The target is CheW from Comamonas, an adaptor protein that helps link chemoreceptors to the kinase CheA in bacterial chemotaxis. The binder is a 75-residue minibinder. Structures and binding effects here are all computed, and however plausible they look, none has been measured.

Target sequence: MALTPATEPAPLHLLFNLGADRYALPASVVRKIMPLQRLKHVPEAPAWVAGLLSYHGEIIPVLDLCQRVFGQKARHSINTRMVLLHYSSTQSLGLILEKANQVMRLPSPAQQPTGLDAGGAYLGAVQAQGLGDMIQHISIEGLLPPDMVQLLFPPQGKLA
Starting binder: SSSDAALDAIFDAAEKLFADIGNEYLRKGLKELRKSGGKSIDFSVFYKGNPADADKAFSIFLRIFDIIDKFLSSQ

A model of the two together, with the target as the first chain:
């Protein structure tokens, strides 16, 4: 009798739409899924920064990825949600995501070590899922360039 | 009111399933989801413990979201 080695199941992902296309982010980075909320406008931020959320005393920047990828705001339909992510051990980031109501186990995309920081750094591998279905992985680490991190997460010490 | 009864049935079934699991954080999370009418859930407490519990919670709650969304869309 041959025993098959135990294998870990593929990591769970949250699926959502940006425009007409399918995207995935790891379920392990999801902090909260909630209805859309009123946001405070961020002056001088790009249009794809939807605003700031006040959540239990925490100020959380929120991005509209549909605006970032396609230049059009996400539709605010019944299936459009605010998804809060763990961006770092101390920072949260919100996304406005359409149809974020499906999960799927997907292989982790292979990462290639590269010294090039190109536009679209948050766009990972594309996973084929049958005829005509493509799922684009989103890298949380690449979602904010460094100047946006400084703008959206300024140091908040006790000093003026 | 038929929408309210269907949502109650969905949550009644989910609460029975979570009672069999015996995970206190899953039961608390389901109670919070029910209070929001199926619209919000906080996964933060699951990352403090067993990763398998977090995956289970995420899968179950997203299935509940999908069921609610399909029901409301068919009204």
């Amino acid at each position: 009798m041959a025993l098959t080695p135990a294998t870990e199941p593929a990591p769970l992902h949250l699926l959502f739409n940006l425009g007409a296309d399918r995207y995935a982010l790891p379920a392990s980075v999801v902090r909260k899924i909630m209805p859309l909320q009123r946001l405070k406008h961020v002056p001088e931020a790009p249009a794809w920064v939807a605003g700031l959320l006040s959540y239990h005393g925490e100020i959380i920047p929120v991005l509209d990825l549909c605006q970032r990828v396609f230049g059009q705001k996400a539709r605010h339909s019944i299936n459009t949600r605010m998804v809060l992510l763990h961006y770092s051990s101390t920072q949260s980031l919100g996304l406005i995501l359409e149809k974020a109501n499906q999960v799927m186990r997907l292989p982790s995309p292979a990462q290639q070590p590269t010294g090039l920081d190109a536009g679209g750094a948050y766009l990972g591998a594309v996973q084929a899922q049958g005829l005509g279905d493509m799922i684009q992985h989103i890298s949380i680490e690449g979602l904010l360039p460094p100047d946006m991190v400084q703008l959206l997460f300024p140091p908040q010490g006790k000093l003026a | 009111s038929s929408s309210d009864a269907a949502l109650d049935a969905i949550f009644d079934a989910a609460e029975k399933l979570f009672a069999d699991i015996g995970n206190e954080y899953l039961r608390k999370g389901l109670k919070e989801l029910r209070k929001s009418g199926g619209k919000s859930i906080d996964f933060s407490v699951f990352y403090k413990g067993n990763p398998a519990d977090a995956d289970k919670a995420f899968s179950i709650f997203l299935r509940i979201f999908d069921i609610i969304d399909k029901f409301l869309s068919s009204q």

The site on the target is a mixed surface. Strand residues L12, L14, I33 and V103 offer a greasy floor, with A27 and V30 beside it. Around that floor stand the basic residues R31, K32, R81 and R105, and polar N101. The starting binder meets this surface with a loop (K39 to D42), the start of helix 3 (F43, Y47) and one long face of helix 4 (D55, F58, L62, F65, D69). Binder F58 and L62 cover the floor, while D55 and D69 form salt bridges with target R105 and R81. I41 and F43 also make backbone H-bonds to target I33 and R31. This starting binder is the first reference, and each design below changes whichever reference is current.

Problem: The first design makes the changes Y47E on helix 3, G49L in the loop after it, and D69E on helix 4. How does an acid at 47 suit this site?

Solution: The set is predicted to impair binding greatly, so the reference stays. Y47 had packed on target S28 and D69 had paired with R81, while G49 had no steady contact. The model of the new complex is too uncertain to show what replaces them, and the loss can't be assigned to one change.

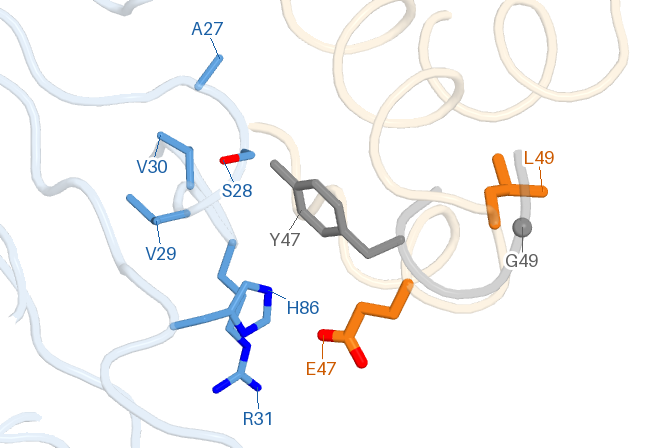
Y47E and G49L with target residues A27, S28, V29, V30, R31 and H86; old side chains are gray, new ones orange and the target blue, with the variant laid onto the earlier pose. In every panel, a dashed line is a polar contact in that particular model; some don't hold up in repeat predictions, and the text doesn't count them.

Problem: The next design takes D42E in the loop, with L62R and D66I on helix 4. Can a charge and a greasy side chain trade places along this helix?

Solution: Binding is predicted to be greatly impaired, and the reference is kept. L62 had packed on target L14, N101 and V103; D42 had packed on K32, and D66 had only grazed N101. No trustworthy new contacts emerge. Arginine's charge probably sits poorly against L14 and V103.

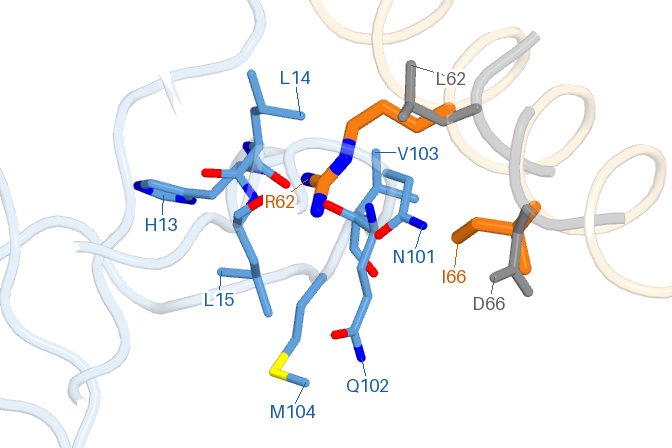
L62R and D66I, laid onto the earlier pose, near target residues L14, N101, Q102 and V103.

Problem: Now Y47R on helix 3 joins D55E and D66R on helix 4. What do two new arginines and a longer acid do?

Solution: Together they are predicted to improve binding, and this design becomes the reference. R47 leaves target S28 to pack on and H-bond with H86. E55 keeps the packing on L12 and the salt bridge with R105. R66 packs on and H-bonds with Q102, despite lying near the like charge of R22. Longer polar side chains may simply reach more of this rim, though the gain belongs to the set.

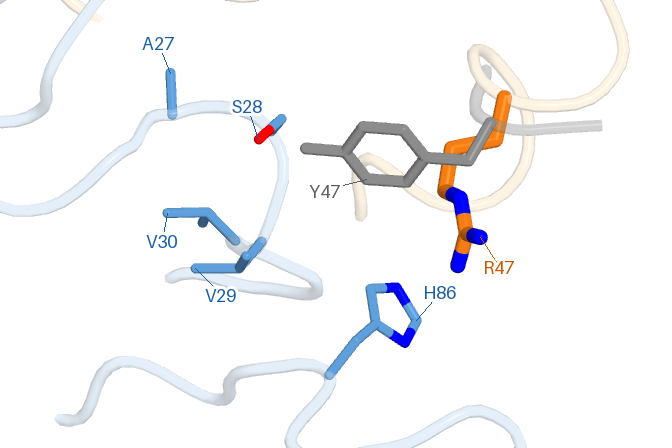
Y47R near target residues A27, S28, V29, V30 and H86.

Problem: From the new reference, R47E reverses a charge on helix 3, while F58H and S59Q alter helix 4. Does the middle of the interface accept more polarity?

Solution: This design is predicted to impair binding by a wide margin; the reference holds. R47 had engaged target H86, F58 had packed on L14, A27, V30 and V103, and S59 had touched L12 and V103 only lightly. The new arrangement can't be read with confidence. Histidine is more polar than phenylalanine, which likely suits that greasy pocket less well.

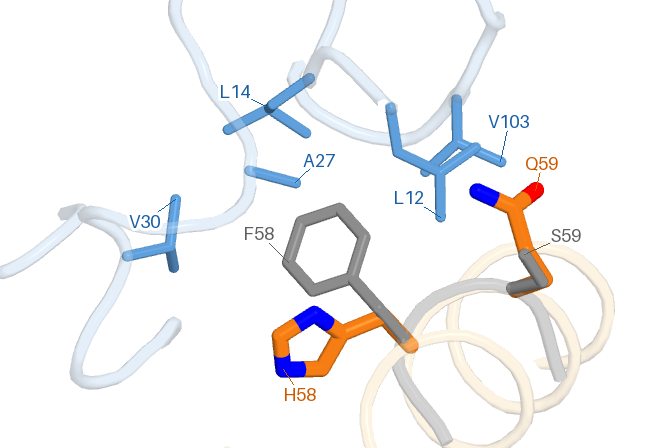
F58H and S59Q, laid onto the earlier pose, near target residues L12, L14, A27, V30 and V103.

Problem: I41V in the loop is combined with E55D and R66L on helix 4. Is the shorter acid at 55 still good enough?

Solution: Predicted binding drops sharply, and the reference is unchanged. The whole pose shifts: D55 now pairs with target R81 instead of R105, and V41's backbone H-bond moves from I33 to V103. L66 loses Q102 and only brushes A27 and S28, while R47 no longer packs on H86. With so much moving at once, no single change can be blamed.

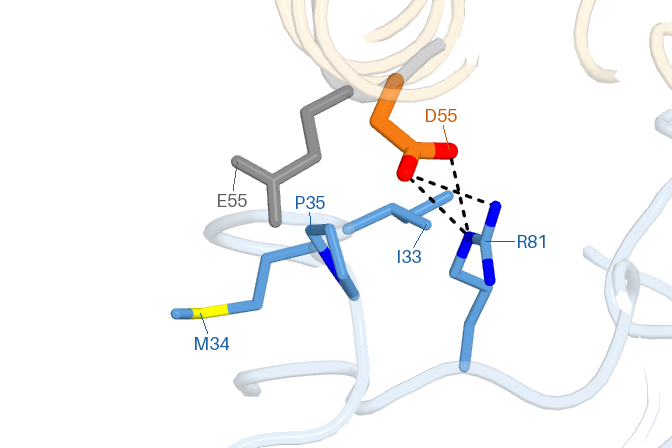
E55D near target residues I33, M34, P35 and R81, with the old binder laid onto the new pose.

Problem: Two loop changes, K39F and S40A, come with D69Y on helix 4. Can an aromatic ring stand in for the acid at 69?

Solution: The outcome is a large predicted loss, so the reference remains. D69 had held a salt bridge with target R81, an H-bond with N101 and packing on N79; K39 and S40 had packed on P35 and M34. The new contacts are not dependable. Tyrosine has no negative charge to offer R81, a likely part of the cost.

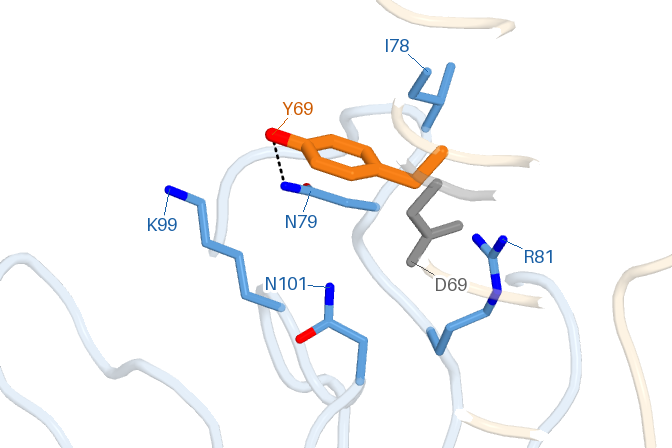
D69Y near target residues I78, N79, R81, K99 and N101.

Problem: R47K on helix 3 is made with E55I and R66T on helix 4. Does it matter which basic residue sits at 47, or whether 55 is charged?

Solution: Binding is again predicted to be much impaired, and the reference is not replaced. R47 had engaged target H86, E55 had bridged to R105, and R66 had H-bonded with Q102. No reliable pose shows their successors. Isoleucine can't form a salt bridge with R105, which may well count, but the three changes are not separated.

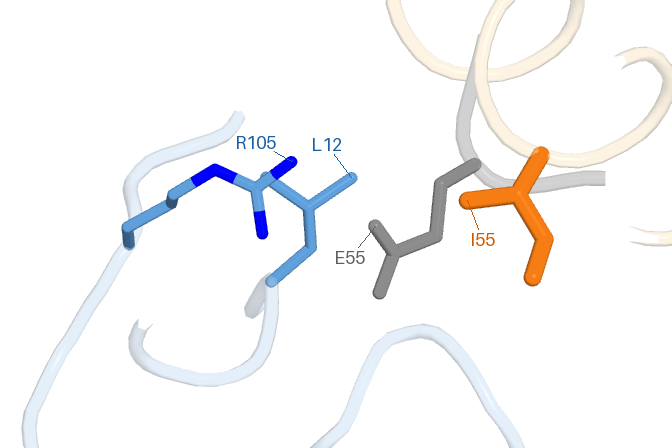
E55I, laid onto the earlier pose, near target residues L12 and R105.

Problem: I41N in the loop, E55D on helix 4 and F58Y one turn further along are tried together. Will a ring with a hydroxyl serve at 58?

Solution: No: the set is predicted to impair binding strongly, and the reference carries on. I41 had given a backbone H-bond to target I33, E55 had paired with R105, and F58 had packed on L14, A27, V30 and V103. What follows is unclear in the model. Tyrosine's added polar group is perhaps unwelcome among those greasy residues.

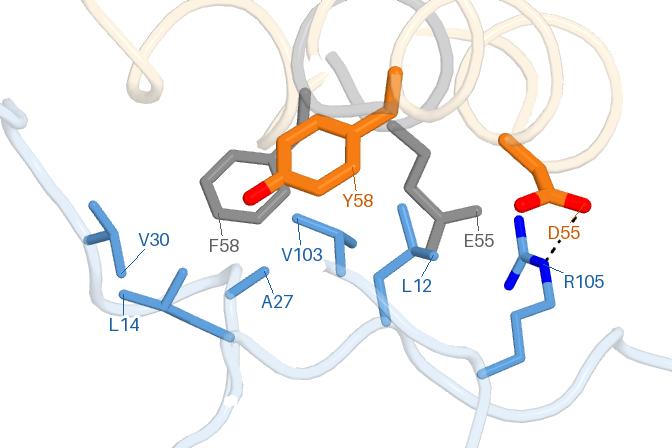
F58Y and E55D near target residues L12, L14, A27, V30, V103 and R105.

Problem: I41L in the loop, F43L at the start of helix 3 and L72K near the end of helix 4 make the next design. Are these swaps tolerated?

Solution: They are predicted to impair binding heavily, so the reference stands. Both backbone H-bonds survive, to target I33 and R31. However, L43 packs only on V30, where F43 also covered R31 and I33, and K72 loses I78. L62 lets go of L14 and I33 too. Leucine's smaller, non-aromatic side chain plausibly explains the thinner cover at 43.

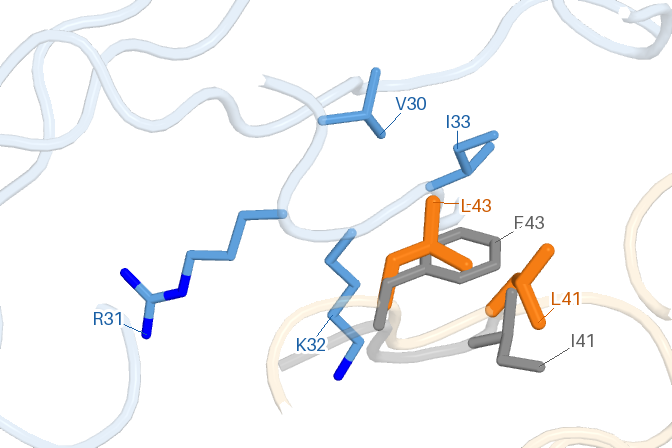
F43L and I41L near target residues V30, R31, K32 and I33.

Problem: G38N in the loop is paired with E55G and F58L on helix 4. Can the helix give up its acid and its ring together?

Solution: Predicted binding is far poorer, and the reference is retained. G38 had hardly touched target R81, but E55 had packed on L12 and bridged to R105, and F58 had filled the space by L14, A27, V30 and V103. The model settles on no clear replacement. Glycine has no side chain to reach R105, a probable handicap.

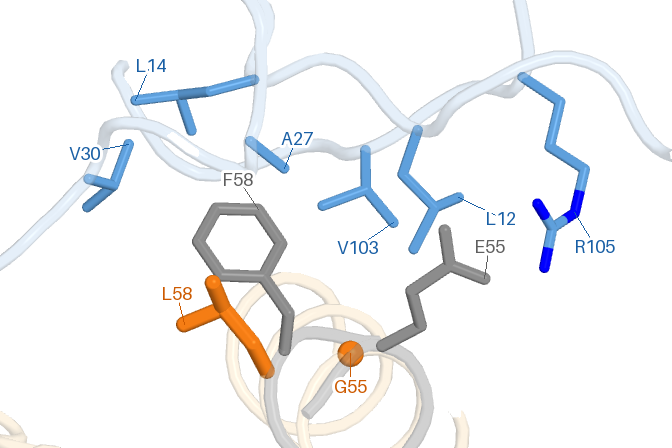
F58L and E55G, laid onto the earlier pose, near target residues L12, L14, A27, V30, V103 and R105.

Problem: K39R in the loop meets F58Y and L62M on helix 4. Do three conservative swaps pass?

Solution: This design is predicted to impair binding, though less severely than the one before it, and the reference keeps its place. R39 still packs on target P35 but comes near the like charge of R81. Y58 gives up L14, A27, V30 and V103 for L12 alone. M62 loses L14 and gains Q102. The retreat of residue 58 from the greasy floor is a likely contributor.

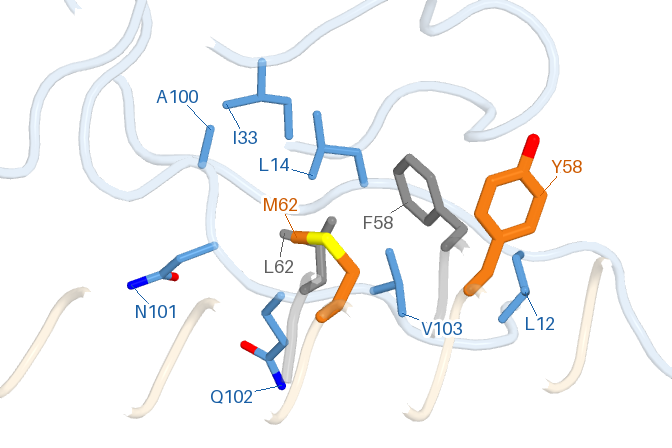
L62M and F58Y near target residues L12, L14, I33, A100, N101, Q102 and V103.

Problem: S44E on helix 3 is combined with L62I on helix 4. What do a new acid and a branched greasy side chain bring?

Solution: The pair is predicted to improve binding, and it becomes the reference. S44 had barely met target R31 and H86; E44 packs on R31 and H-bonds with H86. I62 keeps L14, N101 and V103, swapping I33 for Q102. An acid beside basic R31 makes chemical sense, but the two changes are not tested apart.

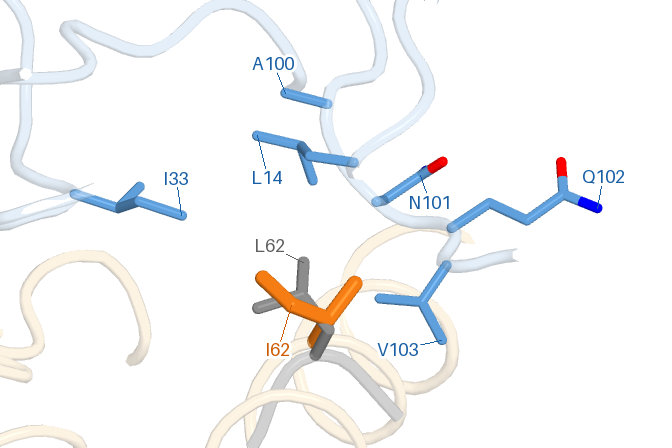
L62I near target residues L14, I33, A100, N101, Q102 and V103.

Problem: L7I on helix 1 joins L72Y and S73E near the end of helix 4. Can the tail of the helix do more?

Solution: Binding is predicted to improve once more, so these changes are carried forward in a new reference. Y72 still packs on target I78, and E73, where serine had no steady contact, forms a salt bridge with K99. R47 gains a side-chain H-bond to the backbone of A27. Residue 7 touches no target residue in either version. The new opposite-charge pair is a reasonable partial explanation.

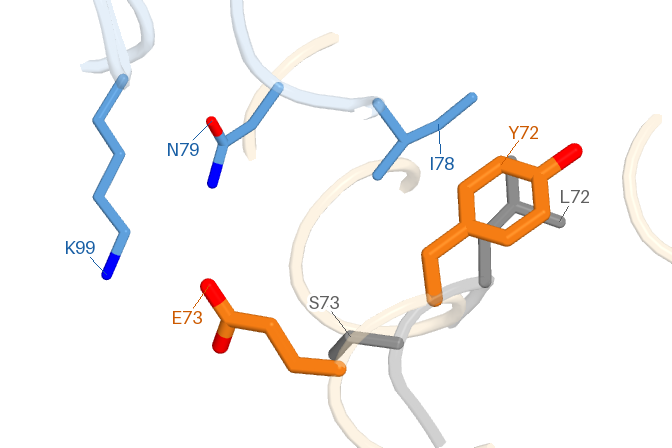
L72Y and S73E near target residues I78, N79 and K99.

Problem: S2K on helix 1, P51K at the start of helix 4 and F65Q further along that helix are changed together. Do extra lysines make up for a lost ring?

Solution: They don't, as the design is predicted to impair binding and the reference stays put. K51 gains a salt bridge with target E8, and K2 finds nothing. F65 had packed on I33 and R81; Q65 merely skims them. S40, E44 and I62 each lose a contact as well. Glutamine is polar and lacks a ring, so weaker packing there is unsurprising.

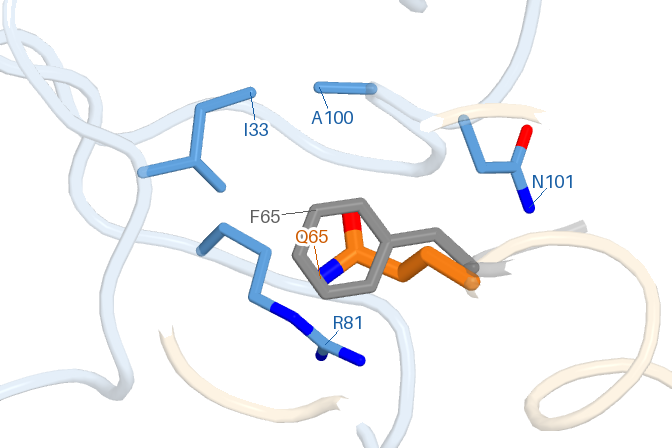
F65Q near target residues I33, R81, A100 and N101.

Problem: The same P51K and F65Q are now made without S2K. Was the lysine at 2 the trouble?

Solution: Seemingly not, since binding is still predicted to be impaired without it, and the reference is unaltered. Q65 again offers only glancing contact with target I33 and R81. K51 reaches no target residue this time, and E73 swaps its salt bridge with K99 for an H-bond with N79. P51K and F65Q remain unseparated, although the weakened packing at 65 recurs.

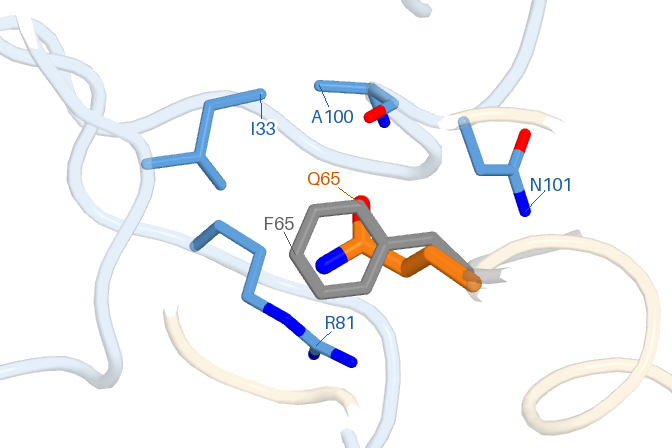
F65Q, without S2K, near target residues I33, R81, A100 and N101.

Problem: F43M and E44Q on helix 3 accompany E73Y on helix 4. Can neutral side chains replace the two acids?

Solution: The prediction is a large loss of binding, leaving the reference as it was. M43 keeps target V30 and R31 but drops I33. Q44 scarcely touches R31 and H86, where E44 packed on both. Y73 packs on N79 in place of the K99 salt bridge. Losing negative charge near R31 and K99 probably hurts, though F43M may share the cost.

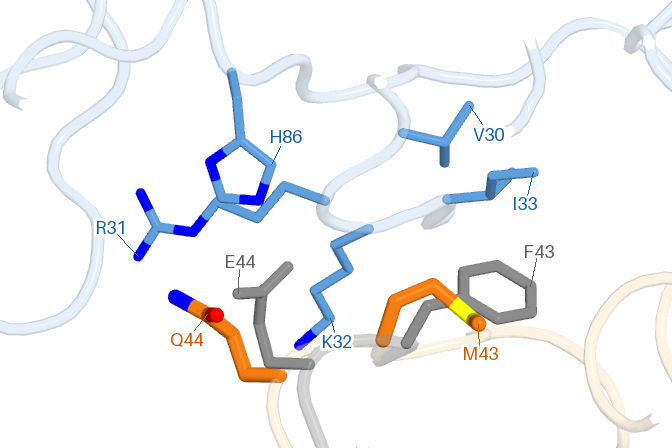
F43M and E44Q near target residues V30, R31, K32, I33 and H86.

Problem: E32D on helix 2 and S59A on helix 4 make a quieter design. Does either position matter?

Solution: Hardly, it seems: predicted binding is about the same, and the reference is not replaced. Residue 32 has no steady target contact before or after. S59 had only light contact with target L12 and V103, and A59 keeps a trace of V103. With so little contact at stake, a flat result is understandable.

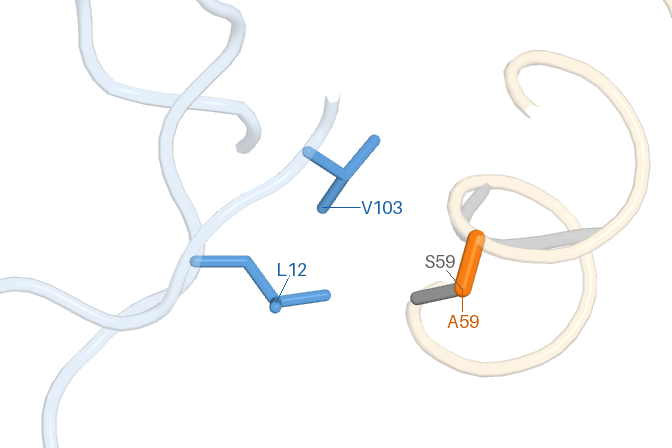
S59A near target residues L12 and V103.

Problem: K39M in the loop comes with R66Q and E73W on helix 4. Is bulk at 73 worth more than charge?

Solution: Not in this company: binding is predicted to be greatly impaired, and the reference survives. M39 still packs on target P35, and Q66 still packs on N101 while removing the like charge near R22. W73 gains S77, I78 and N79 but forfeits the salt bridge with K99. That lost charge pairing is a plausible culprit, since the other contacts barely change.

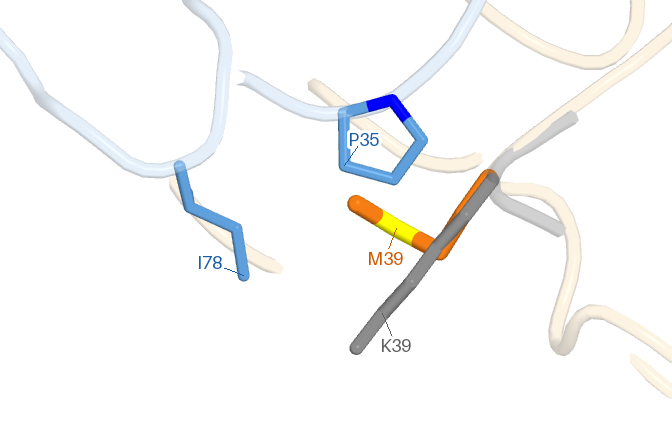
K39M near target residues P35 and I78.

Problem: E44D on helix 3 is combined with F58L and Y72W on helix 4. Can a shorter acid and a ringless side chain hold the interface?

Solution: Predicted binding falls far below the reference, which again stays. D44 keeps its H-bond with target H86 but no longer packs on R31. L58 leaves L14, A27, V30 and V103 and only grazes L12, while I62 loses L14 and N101. W72 still packs on I78. Leucine's smaller bulk at 58 may explain part of the gap.

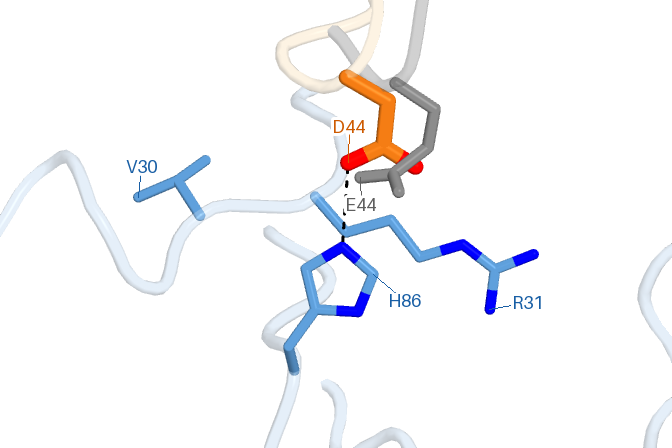
E44D near target residues V30, R31 and H86.

The best design overall is therefore the reference formed by L7I, L72Y and S73E on top of Y47R, D55E, D66R, S44E and L62I. It is predicted to bind far better than the starting binder.

Final binder: SSSDAAIDAIFDAAEKLFADIGNEYLRKGLKELRKSGGKSIDFEVFRKGNPADAEKAFSIFIRIFRIIDKFYESQ

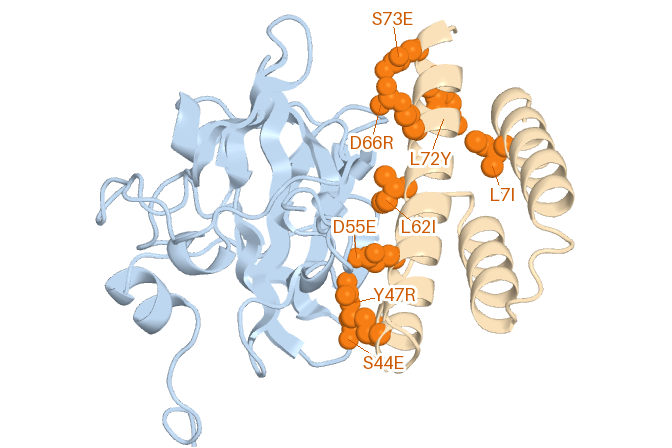
The whole final complex, with the target in pale blue, the binder in pale orange and the side chains that differ from the start as orange spheres.

What does this target want from a binder? The predictions favor a greasy core framed by well-placed charges. At the core, F58 covers L14, A27, V30 and V103, and every replacement tried (H, Y or L) sits in a losing design. Position 62 favors a branched greasy residue: I appears in a winning set, while R and M appear in losing ones. F43 and F65 also look best left aromatic, since L or M at 43 and Q at 65 thin the packing.

Around the core, the target's basic residues call for acids. The predictions favor E55 for R105, E44 for R31 and H86, D69 for R81 and E73 for K99. Length seems to matter too: D at 44 or 55 and E at 69 all occur in losing designs. R47 is favored over Y, E or K, and in the final model its side chain H-bonds to the backbone of A27, S28 and V30. R66 is kept despite its closeness to R22. At the edge, Y72 rests on I78, and K72 loses that contact.

The patterns to avoid are charge or added polarity over the greasy floor, and neutral side chains where an acid faces a basic residue. Loop residues 39 to 42 are best left alone, as no change there has helped. Most of these changes were made in groups, so each lesson is a lean in the predictions, not an isolated effect.